# Fitting a nanobody to Arabidopsis FAD synthetase 1

A tryptophan sits in a loop of chloroplastic FAD synthetase 1 (RIBF1) from Arabidopsis thaliana. A 122-residue nanobody designed against this target began with three residues of its third binding loop, CDR3, resting on it. All structures and binding effects described here were computed rather than measured.

Target sequence: AEGLSPVAGGIVALGKFDALHIGHRELAIQAARIGTPYLLSFVGLAEVLGWKPRAPIVAKCDRKRVLSSWASYCGNIAPVEFEIEFASVRHLNPQQFVEKLSRELRVCGVVAGENYRFGYRASGDASELVRLCKDFGISAYIINSVMDKNQVSVNTEEEDSKSKERGQVSSTRVRHALAAGDVRYVTELLGRPHRVISRTRTQDLTSKRGRISLQTSSLLNLPPGNGVYKACSLIVGDKHPISCKVIVDTSNLYIETEEERFHNSDESQEFQLLGIEFG

Starting nanobody: ELQLVESGGGLVQAGGSLTVSCAASGRTFSDYAMGWSRQAPGKERELVAGITDSGSTYYADTVKGRFTISRDNAKNTLYLQMNSLKPEDTAMYYCAAKPSYWYDLSDDYDYWGQGTQVTVSG

The two are predicted to dock like this:
């Protein structure tokens, strides 16, 4: 293309989209009200910043499915994720980053949360984003935080109006809820059941005594905490989900179902992706 | 591998003041945005204050005007000065850190200490 990027003319949501939770979804919804919605994601952060990698909340290979499920919220236009190597933007000051959005990527507008920070040393804030976007001819829209609406906690005798204002839906809350094994709360925060993806050897998909055994090291994203989860679904390829019970411990994940054979039609593949939905 | 150790918690009377601190080791402290979160029994963890490596701050509405976050990069230490303490401030207080690039101060901290208990009586 003669200088056109894949996101040219689009409306780009800015943020860290590790969980794709309902707060992230709101940014995509607002982008879709304005134009063609994209999410701008950074890759390579752990390597560049020298920090220990952590299991992602959403498996990389599962992100497109999640974004496709947002189409009904986004006027039947599923947002598309555009990835930028963090090393290529790491040292840009706020002006240089907005210049890249305008001149290199050719975006038409941006959507960001009210607490958004960007640029080297997080030196840019949401109001600076608005000013710089105006200077470079990009529309900028600042979106209020999505608040946690969990009303289960109000069963305490203290009419805890402060717990209504516990803060925004956040990736931190998702991680803590997962660690606690509270998959129902995770579903509320994510707006969907949590799906864990395993890269599983085809030979290991055969049930032994009604149980499939997986090592936690085969998981591509964060499982819930140790426990027994009775209302789960197993997804193998494009087949209809299979009801199952899942037992999570530190080293292993066990899947119990009445089905005997789970691998898909291509027996020549050494590995298959297995989806496990909790809740 | 950044390591964070909190200290300074204890028992304090309502209306009183307390400072908690967090010592950081293992990496250059000035490369991180830092924050304080708290968790009371039976409640979700709540971010109460954050500070960028450039000194910009965030405070939850529940603590604005009473709490002050600060950092001393020479000592690799983060502080939370807590004034006008209320029984509702009773919680385990956790130091947290995240890389200073491209982050919302109010969310998504990656490194956590083990916490220091603050108890406000009266």
């Amino acid at each position: 293309a003669e200088g056109l990027s894949p996101v040219a003319g689009g409306i780009v949501a800015l943020g860290k989209f590790d969980a794709l939770h309902i707060g992230h979804r709101e940014l995509a919804i607002q982008a879709a009200r304005i134009g063609t919605p994209y999410l701008l994601s950074f890759v390579g952060l752990a390597e560049v910043l020298g920090w220990k990698p952590r299991a992602p909340i959403v498996a990389k290979c599962d992100r497109k499915r999640v974004l496709s499920s947002w189409a009904s919220y986004c006027g039947n236009i599923a947002p598309v994720e555009f990835e930028i190597e963090f090393a290529s933007v790491r040292h840009l000051n706020p002006q240089q980053f907005v210049e890249k959005l305008s001149r290199e990527l050719r975006v038409c507008g941006v959507v960001a949360g009210e607490n958004y920070r960007f640029g080297y040393r997080a030196s840019g804030d949401a109001s600076e984003l608005v000013r710089l976007c105006k200077d470079f001819g990009i529309s900028a829209y600042i979106i209020n935080s999505v608040m946690d609406k969990n009303q289960v906690s109000v069963n305490t005798e203290e009419e805890d109006s402060k717990s209504k204002e516990r803060g925004q839906v956040s990736s931190t809350r998702v991680r803590h809820a997962l660690a606690a094994g509270d998959v129902r709360y995770v579903t509320e925060l994510l707006g969907r059941p949590h799906r864990v993806i395993s890269r599983t050897r085809t030979q290991d998909l055969t049930s032994k005594r009604g149980r499939i055994s997986l090592q936690t090291s085969s998981l591509l994203n964060l499982p819930p905490g140790n426990g027994v989860y009775k209302a789960c679904s197993l997804i193998v390829g494009d087949k209809h989900p299979i009801s199952c019970k899942v037992i999570v411990d530190t080293s292993n994940l066990y899947i119990e179902t009445e089905e005997e054979r789970f691998h898909n039609s291509d027996e020549s593949q050494e590995f298959q992706l297995l989806g496990i939905e909790f809740g | 591998e950044l390591q964070l150790v909190e200290s300074g918690g204890g028992l304090v009377q309502a209306g009183g003041s307390l400072t908690v601190s967090c010592a950081a080791s293992g990496r250059t402290f000035s490369d991180y945005a830092m924050g304080w979160s708290r968790q009371a029994p039976g409640k979700e963890r709540e971010l109460v204050a954050g500070i960028t490596d450039s000194g910009s701050t965030y405070y939850a509405d529940t603590v604005k005007g009473r709490f002050t976050i600060s950092r001393d990069n020479a000592k690799n230490t983060l502080y939370l000065q807590m004034n006008s303490l209320k029984p509702e401030d009773t919680a385990m207080y956790y130091c947290a850190a995240k890389p200073s690039y491209w982050y919302d101060l109010s969310d998504d901290y990656d490194y956590w200490g083990q916490g220091t208990q603050v108890t406000v009586s009266g």

Numbering runs sequentially along each chain, without an antibody scheme. Each candidate made substitutions in the best nanobody so far, called the parent sequence.

## A33->Y, D53->S and S54->G

In the binder's CDR2, D53 formed a salt bridge with target R121, which S54 grazed. A33 in CDR1 had no lasting contact. This candidate's predicted engagement faded, and it was dropped. No reliable pose emerged to explain why.

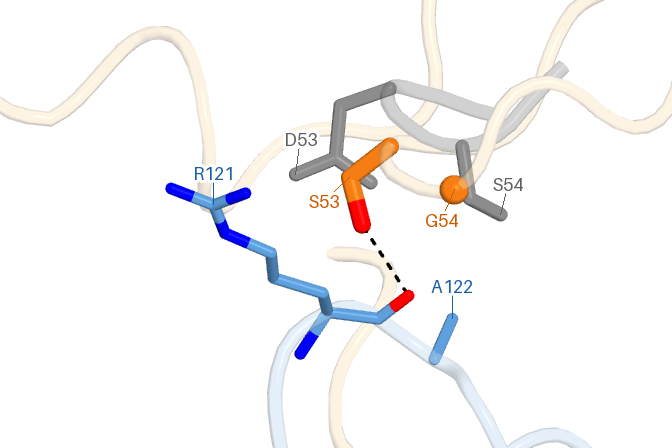
D53->S and S54->G near target R121 and A122, with old side chains gray, new ones orange and target residues blue. The close-ups each come from a single predicted structure, whose polar contacts are dashed; the text goes by what most predictions agree on, which may be fewer bonds.

## D104->Y and S106->E

In CDR3, D104 lay against target N115, and S106 hydrogen-bonded to target Q168. The substitutions were expected to weaken binding and were discarded. Both enlarged the side chain, but without a dependable pose, crowding remained a guess.

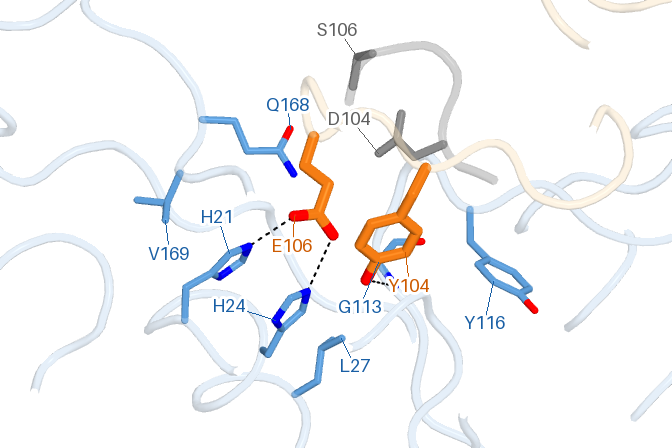
D104->Y and S106->E near target H21, Y116 and Q168, with the old binder overlaid on the new pose.

## S30->E, D53->S and S54->G

S30 in CDR1 had no stable partner, while D53 and S54 met target R121. With all three substitutions, the binder was predicted to hold about as before, so the parent sequence stayed.

In a shifted pose, E30 took over the salt bridge, and S53 and G54 bonded to the arginine's backbone. This cast suspicion on A33->Y in the first candidate, although E30 might have masked a cost here.

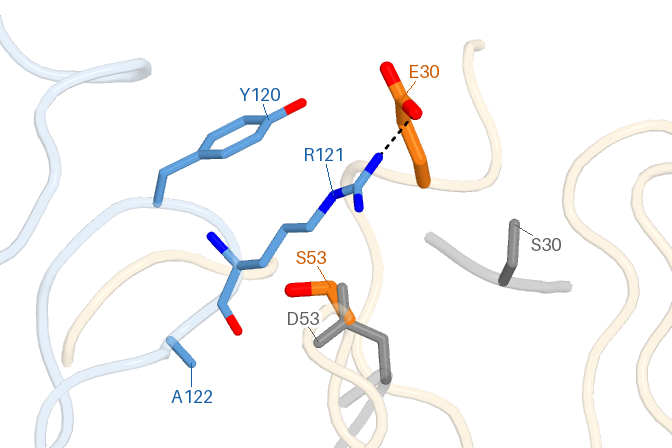
D53->S and S30->E beside target Y120, R121 and A122.

## D53->Y and S54->G

This candidate changed only the two CDR2 residues beside target R121. Against the parent sequence, it slightly raised predicted affinity, and both substitutions were kept.

Y53 leaned on the arginine, while G54 made no lasting contact. The salt bridge appeared dispensable, though neither substitution could be credited alone.

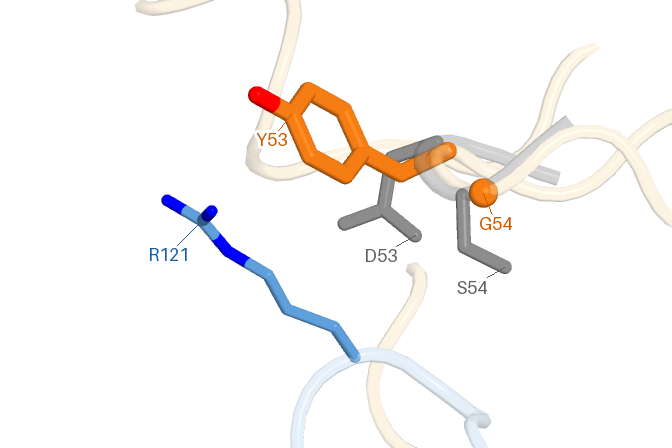
D53->Y and S54->G beside target R121.

## G50->A and Y53->S

Binder G50, also in CDR2, had no stable contact, and Y53 rested on target R121. Compared with the parent sequence, the candidate showed essentially no change in computed affinity and was set aside.

A50 found no partner, while S53 hydrogen-bonded to the arginine's backbone. Binder Y101 lost target F86 and Y120, so gains and losses may have cancelled.

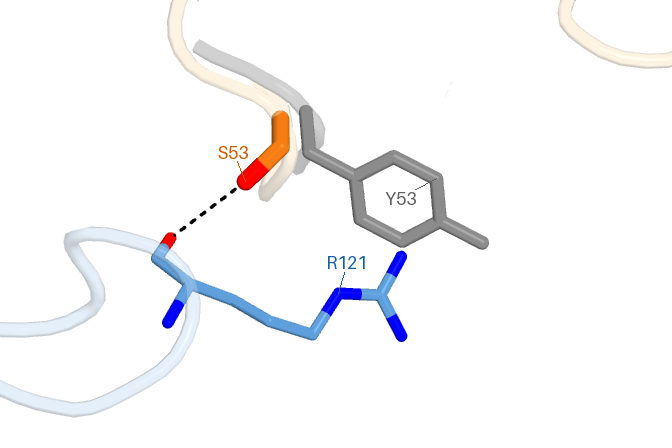
Y53->S next to target R121.

## Y53->S and L105->Y

Y53 touched target R121, and L105 in CDR3 lay against target R117. Predicted engagement faded slightly, leaving the parent sequence in place.

S53 again bonded to the backbone of target R121, and Y105 reached target H21, G23 and Q168. Binder D107 lost contacts with target S170 and S171, perhaps displaced as the loop accommodated the ring.

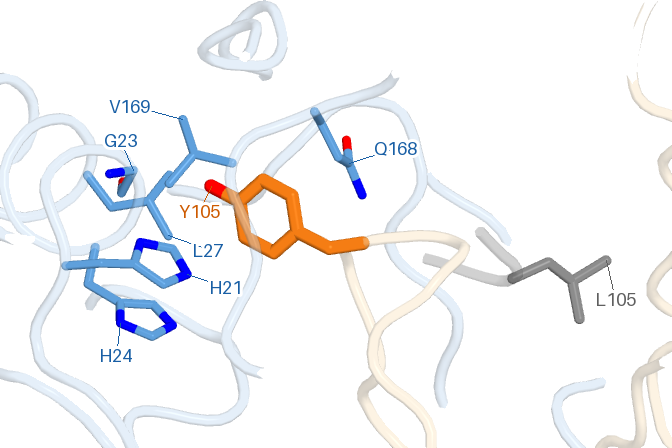
L105->Y near target H21, G23 and Q168, with the old binder overlaid on the new pose.

## Y101->D and Y103->Q

In CDR3, Y101 touched target L49, F86, Y120 and R121, while Y103 shared a backbone hydrogen bond with target R117. The pair was expected to leave binding about as it was and was not retained.

D101 formed a salt bridge with target R90, possibly offsetting lost packing. Q103 preserved the backbone bond, which uses no side-chain atoms.

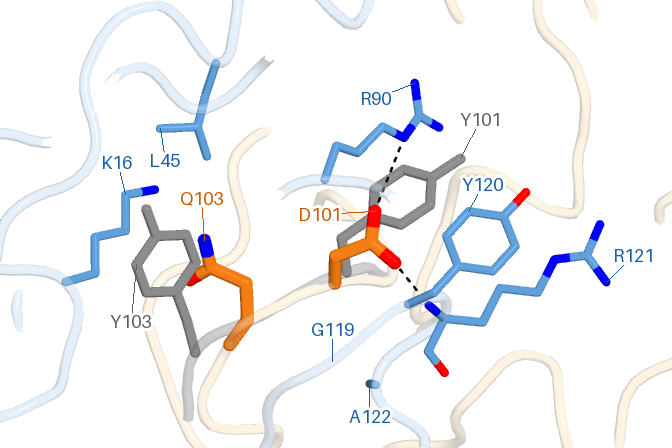
Y101->D and Y103->Q among target K16, R90, Y120 and R121.

## Y53->S and K98->G

Y53 leaned on target R121, while K98 in CDR3 lacked a steady partner. With both replaced, the binder was predicted to bind more tightly and became the parent sequence.

S53 hydrogen-bonded with the arginine, and G98 brushed target W51. Binder S56 and T57 gained bonds to target R117, suggesting a better-seated CDR2. Serine had brought no gain in earlier combinations, so glycine's flexibility may have helped, but neither substitution was isolated.

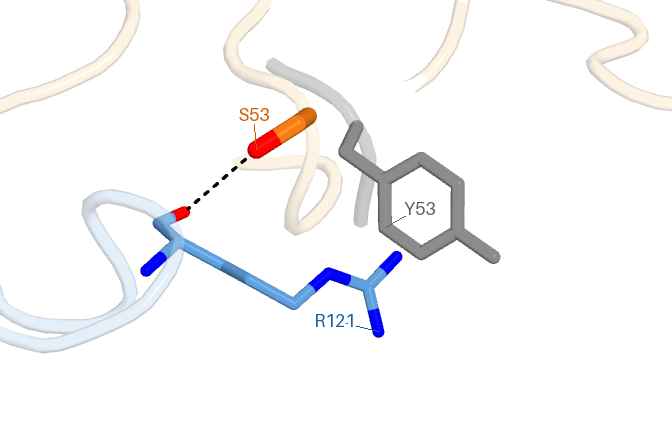
Y53->S alongside target R121.

## S53->D and G54->E

Both binder residues made backbone hydrogen bonds with target R121. Relative to the parent sequence, the acidic pair lowered predicted affinity and was rejected.

D53 restored the salt bridge and E54 touched the arginine, but those backbone bonds disappeared, as did the bond from binder S56 to target R117. Close backbone fit seemed more valuable here than complementary charge.

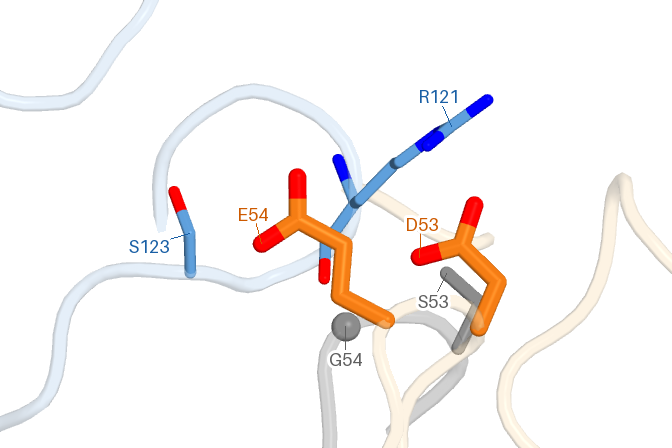
S53->D and G54->E near target R121 and S123.

## S53->Q and D107->Q

S53 bonded to target R121, while D107 in CDR3 hydrogen-bonded to target H21, H24, S171 and T172. Compared with the parent sequence, this candidate showed a probable loss of modelled affinity and was not kept.

Q53 merely rested on the arginine, and Q107 retained only packing against target S170 and a backbone bond to target T172. Glutamine may have been too long at either position.

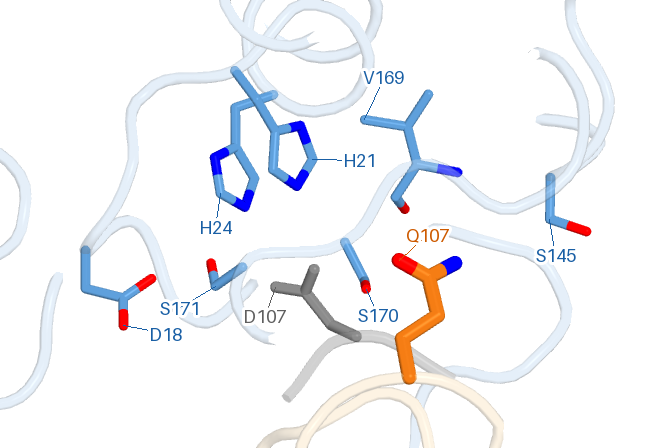
D107->Q among target H21, H24, S170 and S171.

## G98->K and Y103->E

G98 grazed target W51, and Y103 held target R117 through its backbone. Predicted engagement intensified greatly, and this candidate became the parent sequence.

The restored K98 made no stable contact. E103 kept the backbone bond and added packing and a salt bridge with target K16. That charge pairing was the likeliest explanation, although the substitutions arrived together.

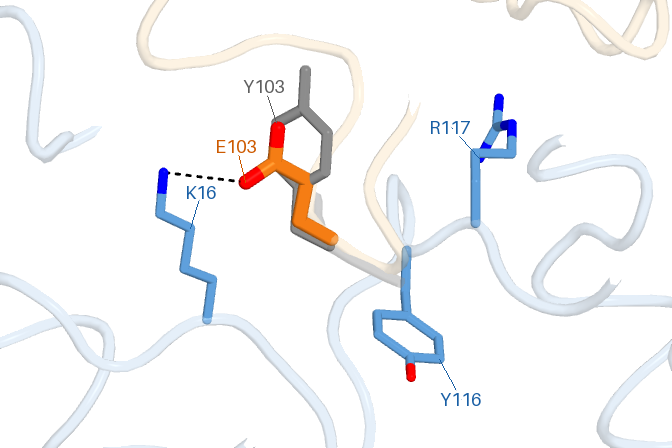
Y103->E beside target K16, Y116 and R117.

## E103->Y and S106->P

E103 paired with target K16, while S106 touched target N115 and bonded to target Q168. The substitutions were expected to weaken binding severely and were dropped.

No trustworthy pose emerged. Tyrosine lacks glutamate's charge, and proline removes a hydroxyl while constraining the backbone, so either could have contributed.

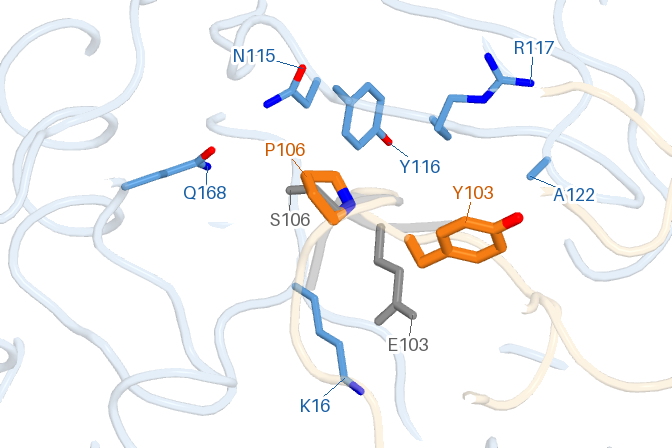
E103->Y and S106->P near target K16, N115, R117 and Q168.

## E103->F

This candidate replaced only E103, the partner of target K16 and R117. With phenylalanine there, the binder was predicted to bind far more loosely, so glutamate stayed.

F103 preserved the backbone bond and touched target G15, K16, F42 and L45. The added packing apparently could not replace the salt bridge, and this single substitution showed that the side chain at 103 mattered in its own right.

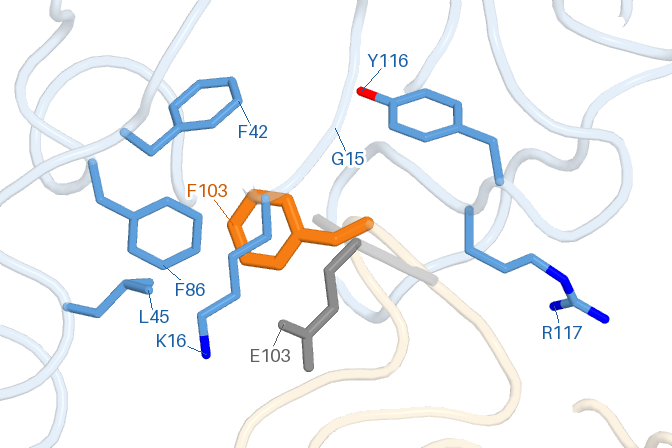
E103->F among target G15, K16, F42 and L45.

## P99->L and E103->Y

P99 in CDR3 rested on target L49 and W51, and E103 paired with target K16. Against the parent sequence, the substitutions sharply lowered computed affinity and were discarded.

The pose moved, with L99 also reaching target A46 and Y103 lying against target G15 and K16. The missing salt bridge again offered a likely cause, leaving leucine's own effect unresolved.

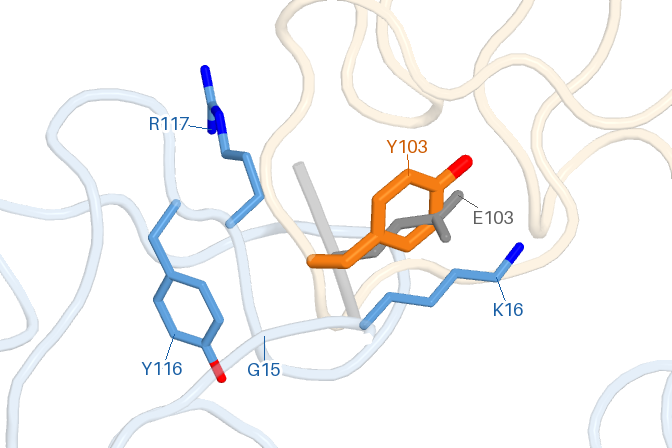
E103->Y beside target G15, K16 and R117.

## Y101->F

Y101 now touched target K16, L45, L49 and W51. Compared with the parent sequence, removing its hydroxyl brought a large loss of predicted affinity, and tyrosine was retained.

In a rearranged pose, F101 contacted target F42, F86, V89, F97 and G119, the pocket that binder W102 filled in the parent sequence. A polar group at 101 may discourage this competition, consistent with aspartate being tolerated in an earlier pair.

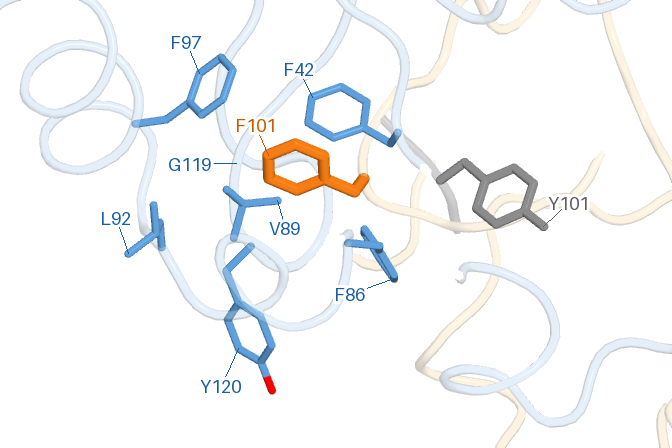
Y101->F among target F42, F86, V89 and F97.

## The resulting design: D53->S, S54->G and Y103->E

The best design came from the G98->K and Y103->E candidate and carried three net substitutions. It was predicted to bind far better than the starting nanobody, with moderate confidence in the modelled interface.

Final sequence: ELQLVESGGGLVQAGGSLTVSCAASGRTFSDYAMGWSRQAPGKERELVAGITSGGSTYYADTVKGRFTISRDNAKNTLYLQMNSLKPEDTAMYYCAAKPSYWEDLSDDYDYWGQGTQVTVSG

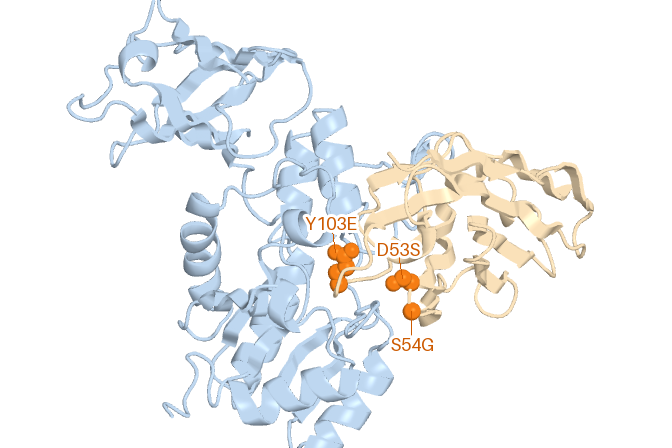
The final complex, with the target pale blue, the binder pale orange and side chains that differ from the start as orange spheres.

## What this target wants from a binder

The predictions favored a CDR3 combining hydrophobic packing with well-placed acids. Binder W102 filled the aromatic pocket, while P99 and Y101 covered target L49 and W51. Binder D107 bonded to target S171 and T172, and binder D108 and D110 formed salt bridges with target R54. Since W102, D108 and D110 were never varied, their importance rested on contacts alone.

The clearest preferences were glutamate at binder position 103, facing target K16, and tyrosine over phenylalanine at 101. In CDR2, the predictions favored small residues, serine at 53 and glycine at 54, that could bond to the backbone of target R121. They disfavored aromatic rings in place of E103, an acidic pair at 53 and 54 and, less certainly, bulkier side chains at 104 through 107, which were tested only in combinations.